Interviewer: Which surface of the target does this minibinder cover?

Designer: A patch of strands, loops and neighbouring helices on 8-oxo-dGTP diphosphatase from Cytophagales. All structures and binding effects here are computed rather than measured, and may be mistaken.

Interviewer: The target sequence is: MIETLFPVKLVVRVPCAVIEHNGKVLAAQRSKALSFPLKWEFPGGKQEENETDEETLFREIREELDVEIEILHKLPVTPKDQGWREIILVPFVCNLKTYKITLTEHEQILWLEPDTLSDLDWTEADLGVIQNYYAYREAQK

The 67-residue starting binder is: QRLFTPEEEIKQQAAFFAALGFKPKATEKGREAFRAKVKKIAEEYKDKYDLPLTDESIDKIFDLLAN

Does mutating the binder with Y49D and L51R improve binding?

Designer: No, predicted binding is worse. Both loop positions become charged, but neither design docks reliably, so contacts cannot explain it. The starting design stays.

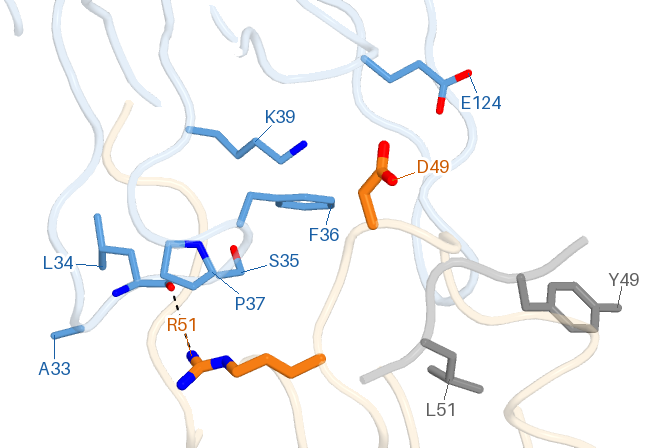
Y49D and L51R near target Phe36 and Glu124, with old side chains overlaid in gray, new ones orange and target residues blue. Here and below, any dashes link polar atoms that lie close in one sampled model; the text counts only contacts that most of the models share.

Interviewer: With L3Q, L20I and A36E, is binding stronger or weaker?

Designer: Stronger, as predicted, and a credible pose appears. Binder Gln3 lies against target Arg30 and hydrogen-bonds through its backbone to target Lys46. Binder Ile20 meets target Pro7, while Glu36 makes no lasting contact. All three carry forward and share the credit.

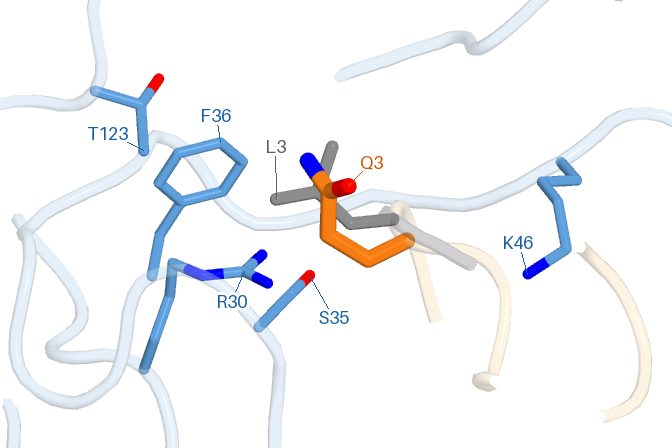
L3Q near target Arg30 and Lys46.

Interviewer: Do R2L and F4M strengthen or weaken the complex?

Designer: They weaken it greatly in the prediction, leaving no reliable pose. Leucine cannot make binder Arg2's salt bridges to target Glu41 and Asp126. Methionine replaces a ring resting on target Val12, Lys46, Arg85 and Ile87. Either loss could be responsible.

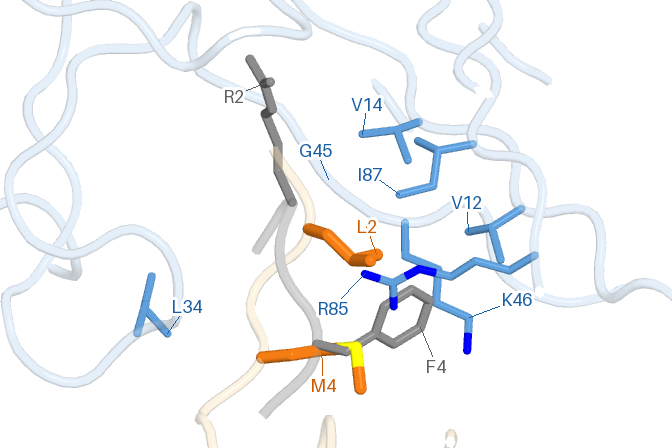
R2L and F4M near target Val12, Val14 and Lys46.

Interviewer: Does Q3L improve binding?

Designer: No, predicted binding worsens and the pose becomes uncertain. Glutamine's contact with target Arg30 doesn't clearly explain why.

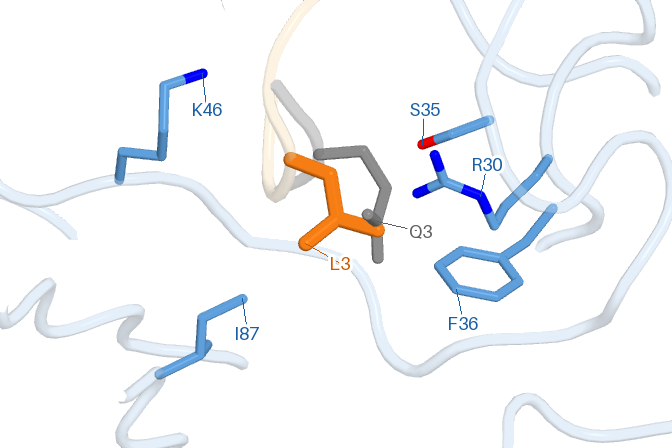
Q3L near target Arg30 and Phe36.

Interviewer: Stronger or weaker with E9Q and D50Y?

Designer: Predicted to be much weaker, with no settled pose. Neutral glutamine forfeits binder Glu9's salt bridge to target Arg85. Tyrosine may also disturb the loop where binder Asp50's backbone hydrogen-bonds to target Gln82 and Trp84.

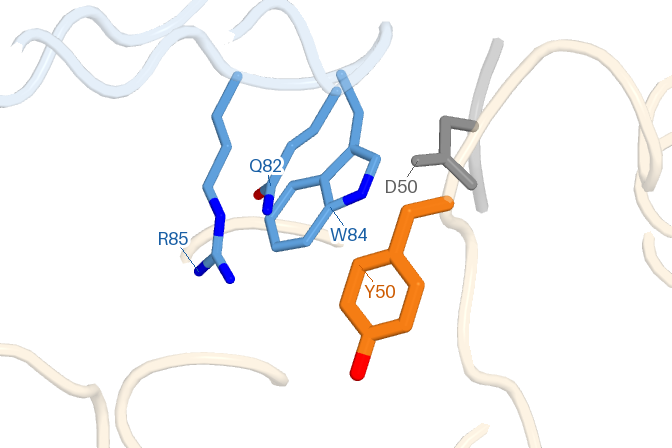
D50Y near target Gln82 and Trp84.

Interviewer: Does Y45K strengthen or weaken the complex?

Designer: It strengthens the modelled complex and is kept. Neither side chain, in the binder's second helix, touches the target consistently. Binder Glu8 gains a salt bridge to target Lys46, so the benefit may be indirect.

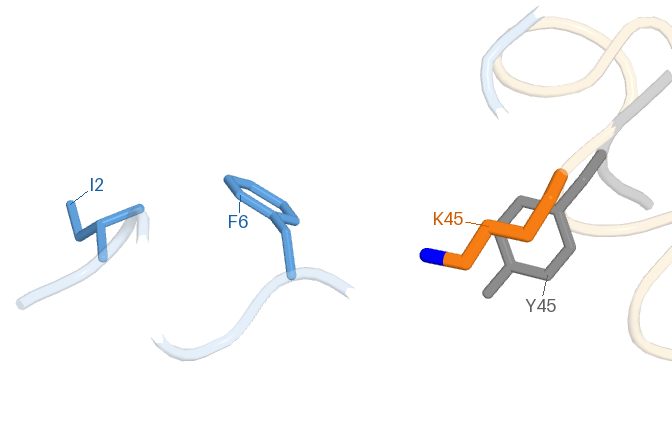
Y45K with target Ile2 and Phe6.

Interviewer: Do F16E, I20R and D50T improve binding?

Designer: No, predicted binding is far worse, without a dependable pose. A charge replaces binder Phe16's ring against target Trp84, and threonine may upset binder Asp50's backbone bonds. Binder Ile20 has no stable contact to lose here, but the effects can't be separated.

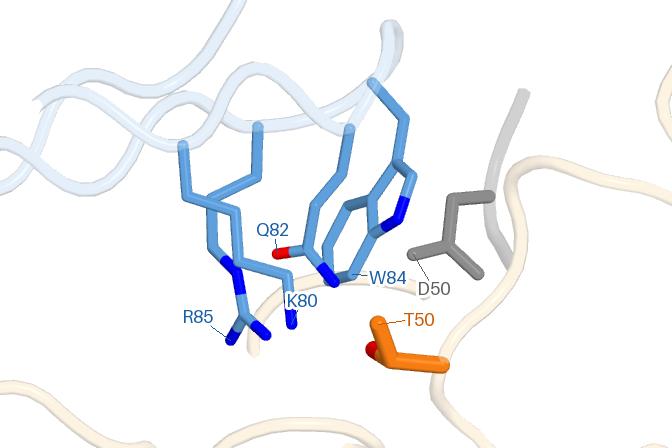
D50T, overlaid on the earlier pose, near target Gln82 and Trp84.

Interviewer: Which word fits the D50N and L51V candidate, stronger or weaker?

Designer: Weaker, by prediction. Binder Val51 still meets target Trp84, but Asn50 loses the hydrogen bonds to target Gln82 and Trp84 and only grazes Phe36. Even a close relative of aspartate may not preserve this loop's placement.

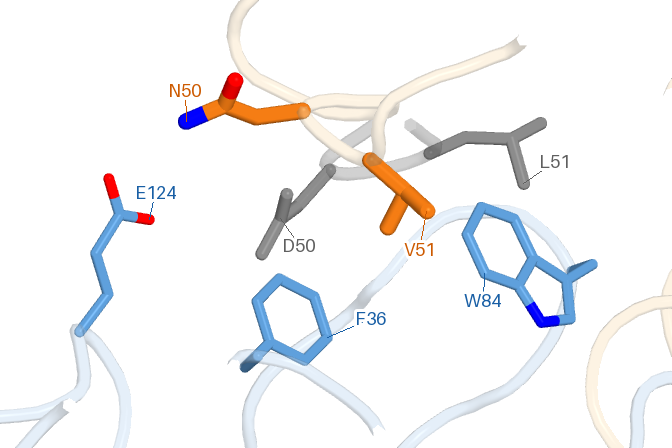
D50N and L51V, with the old binder overlaid, near target Phe36 and Trp84.

Interviewer: Do F4Y and E8D strengthen or weaken the complex?

Designer: They are predicted to weaken it. Binder Tyr4 gains a backbone hydrogen bond to target Ser35 but leaves the hydrophobic Val12 and Ile87. Binder Asp8 loses the bridge to target Lys46, perhaps because it is shorter.

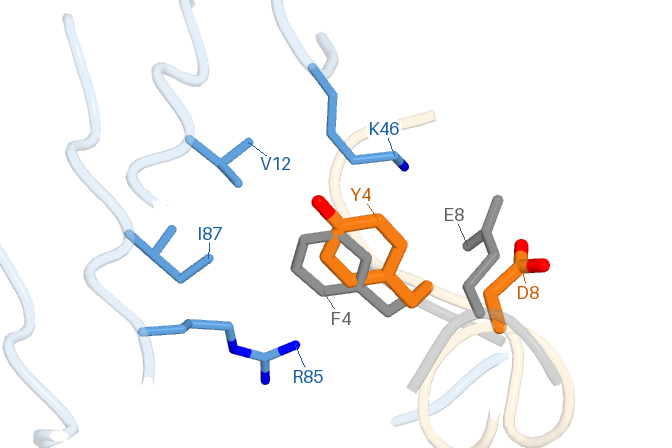
F4Y and E8D near target Val12, Lys46 and Ile87.

Interviewer: Does Q3L improve binding now that the binder has Lys45?

Designer: No, the prediction is roughly neutral. Leucine keeps glutamine's contacts and adds target Phe36. Binder Phe16 gains target Leu10, while binder Gln12 loses a hydrogen bond to target Arg85, possibly an even trade. Glutamine stays.

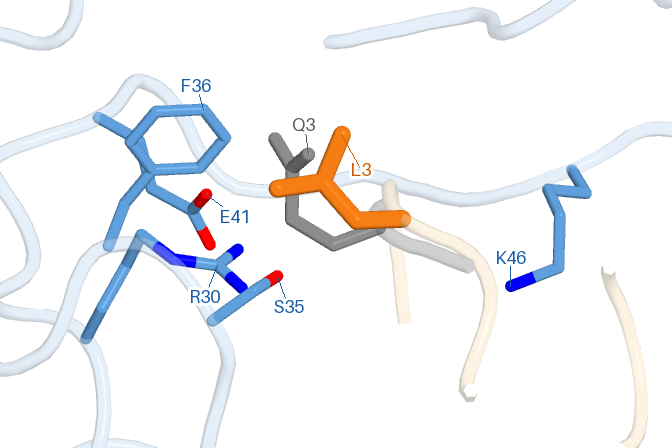
Q3L near target Arg30, Phe36 and Lys46.

Interviewer: And Q3L with I20L, stronger or weaker?

Designer: Stronger in the model, making this the best design so far. Binder Leu20 reaches target Val8, where isoleucine has no steady partner, and binder Gln1 gains target Leu34. Since Q3L alone is neutral, I20L appears to make the difference, perhaps through leucine's different branching.

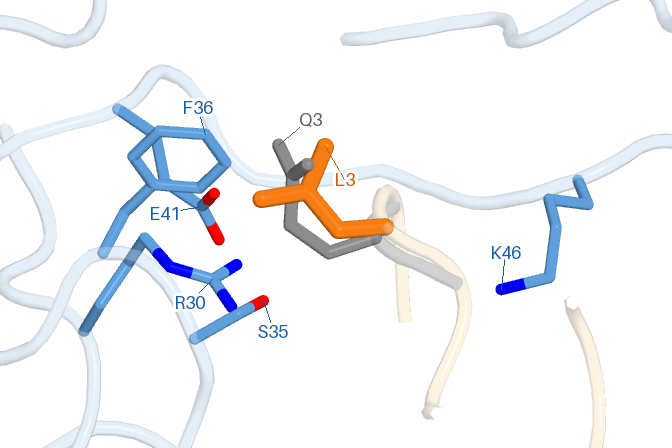
Q3L near target Arg30, Ser35 and Phe36.

Interviewer: Do L3A and A19K strengthen or weaken the complex?

Designer: They strengthen the predicted complex, and both carry forward. Binder Ala3 trades target Arg30 and Phe36 for Leu34, keeping its backbone bond. Binder Lys19 spans target Val8 and now Leu10, plausibly using its long hydrocarbon stem. Binder Asp50 adds a hydrogen bond to target Gln82, although binder Arg2 nears the like-charged target Arg30.

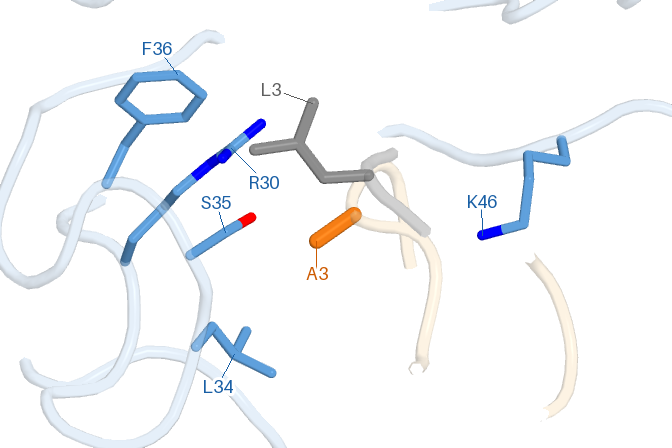
L3A near target Arg30, Leu34 and Lys46.

Interviewer: Do A3Q and Y49E improve binding?

Designer: No, predicted binding is far worse, and the binder shifts. Its Gln3 adds hydrogen bonds to the target backbone at Ser31 and Ser35, but position 49 leaves target Gly83 and Trp84 for Phe36 and Glu124. The first helix also loses contacts, so the new bonds seem poor compensation.

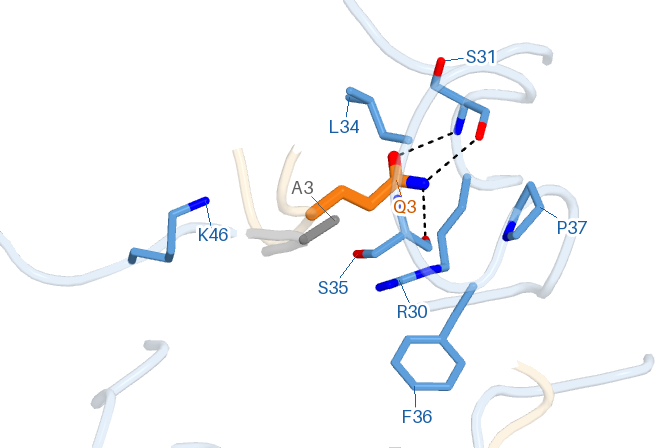
A3Q near target Ser31, Leu34 and Ser35.

Interviewer: Stronger or weaker with Q1H, Q13D and Y49F?

Designer: Much weaker, as computed, with no trustworthy pose. Beforehand, binder Gln1 touches target Glu105, while binder Gln13 and Tyr49 both lean on target Trp84. A new charge by that ring or the missing tyrosine hydroxyl could matter, but no mutation is isolated.

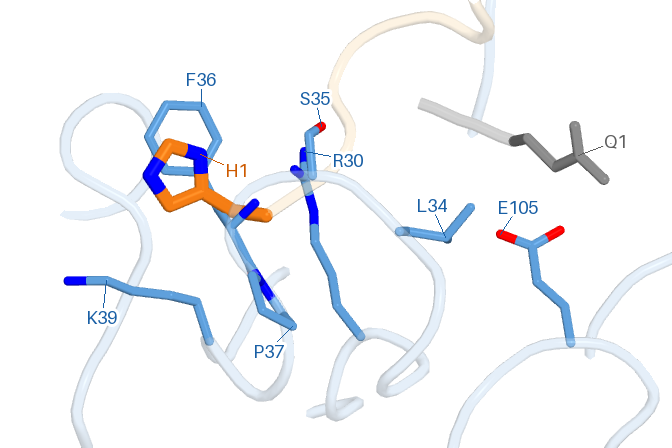
Q1H, overlaid on the earlier pose, near target Leu34 and Glu105.

Interviewer: Do A3L, Q13L and K19L strengthen or weaken the complex?

Designer: They weaken it in the model. Binder Leu3 regains target Arg30 and Phe36, and Leu13 keeps target Trp84. However, binder Leu19 loses target Leu10 and only brushes Val8, and binder Glu8's bridge disappears. Reach may matter more than hydrophobicity at position 19.

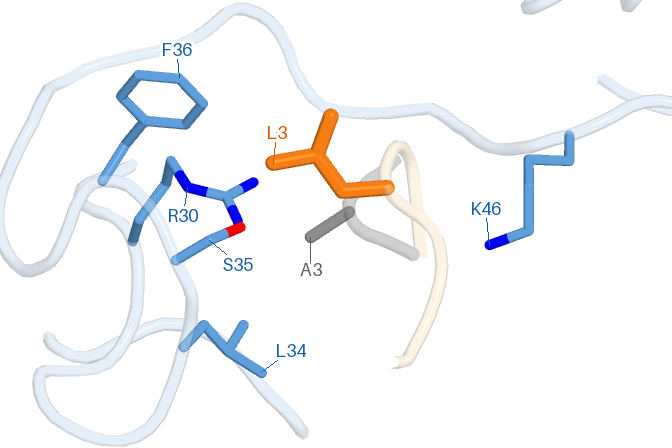
A3L near target Arg30, Leu34 and Phe36.

Interviewer: Do E8A and L51Y improve binding?

Designer: No, binding is expected to be far worse. Alanine cannot bridge to target Lys46. Binder Tyr51 adds target Gly83 alongside Trp84, but the first helix loses packing on target Leu10 and Trp84, suggesting a poorer overall fit.

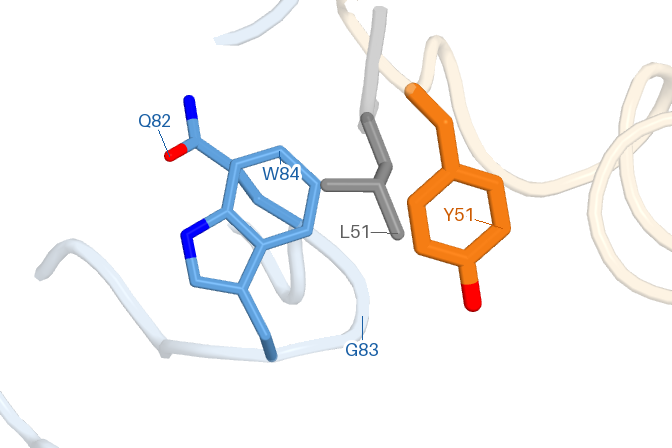
L51Y, with the old binder overlaid, near target Gly83 and Trp84.

Interviewer: Is binding stronger or weaker with D50L?

Designer: Much weaker, the prediction says. Leucine sits against target Phe36, abandoning the hydrogen bonds to Gln82 and Trp84, and binder Glu8, Gln12 and Phe16 lose contacts too. This lone mutation suggests that aspartate helps seat more than its own loop.

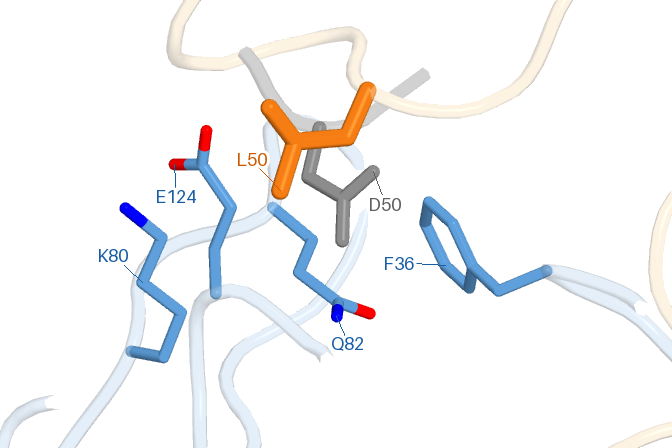
D50L, with the old binder overlaid, near target Phe36 and Gln82.

Interviewer: Which candidate is best overall?

Designer: The one carrying L3A, A19K, A36E and Y45K, with position 20 back at leucine. It has a confidently modelled interface and is predicted to bind far better than the start.

Its sequence is: QRAFTPEEEIKQQAAFFAKLGFKPKATEKGREAFREKVKKIAEEKKDKYDLPLTDESIDKIFDLLAN

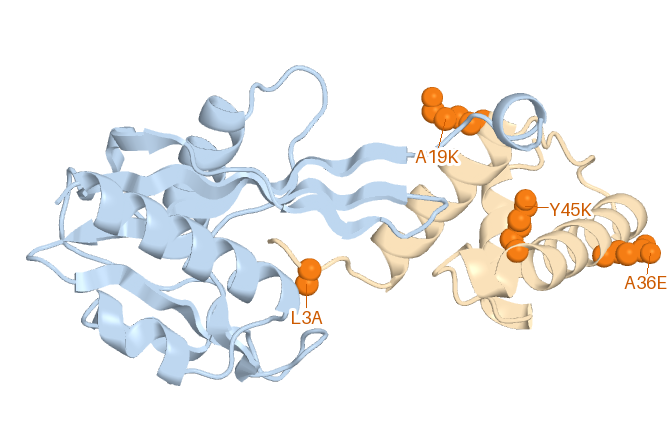
The final complex, with the target pale blue, the binder pale orange and side chains differing from the start as orange spheres.

Interviewer: What does this target want from a binder?

Designer: At the binder's N-terminus, the predictions favor Arg2 pairing with target Glu41 and Asp126, and Phe4's ring against target Val12, Lys46 and Arg85. Position 3 bonds through its backbone and accepts several side chains, depending on context.

Along the first helix, they favor glutamates at 8 and 9 for target Lys46 and Arg85, with Phe16, Lys19 and Leu20 covering target Val8 and Leu10. Lysine at 45 helps without steady contact.

They also favor surrounding target Trp84 with binder Gln12, Gln13, Phe16, Tyr49 and Leu51, while Asp50 holds target Gln82. Many of these preferences rest on grouped mutations, but the predictions argue against replacing Asp50, removing the salt bridges, or putting acidic side chains in place of those packed against target Trp84.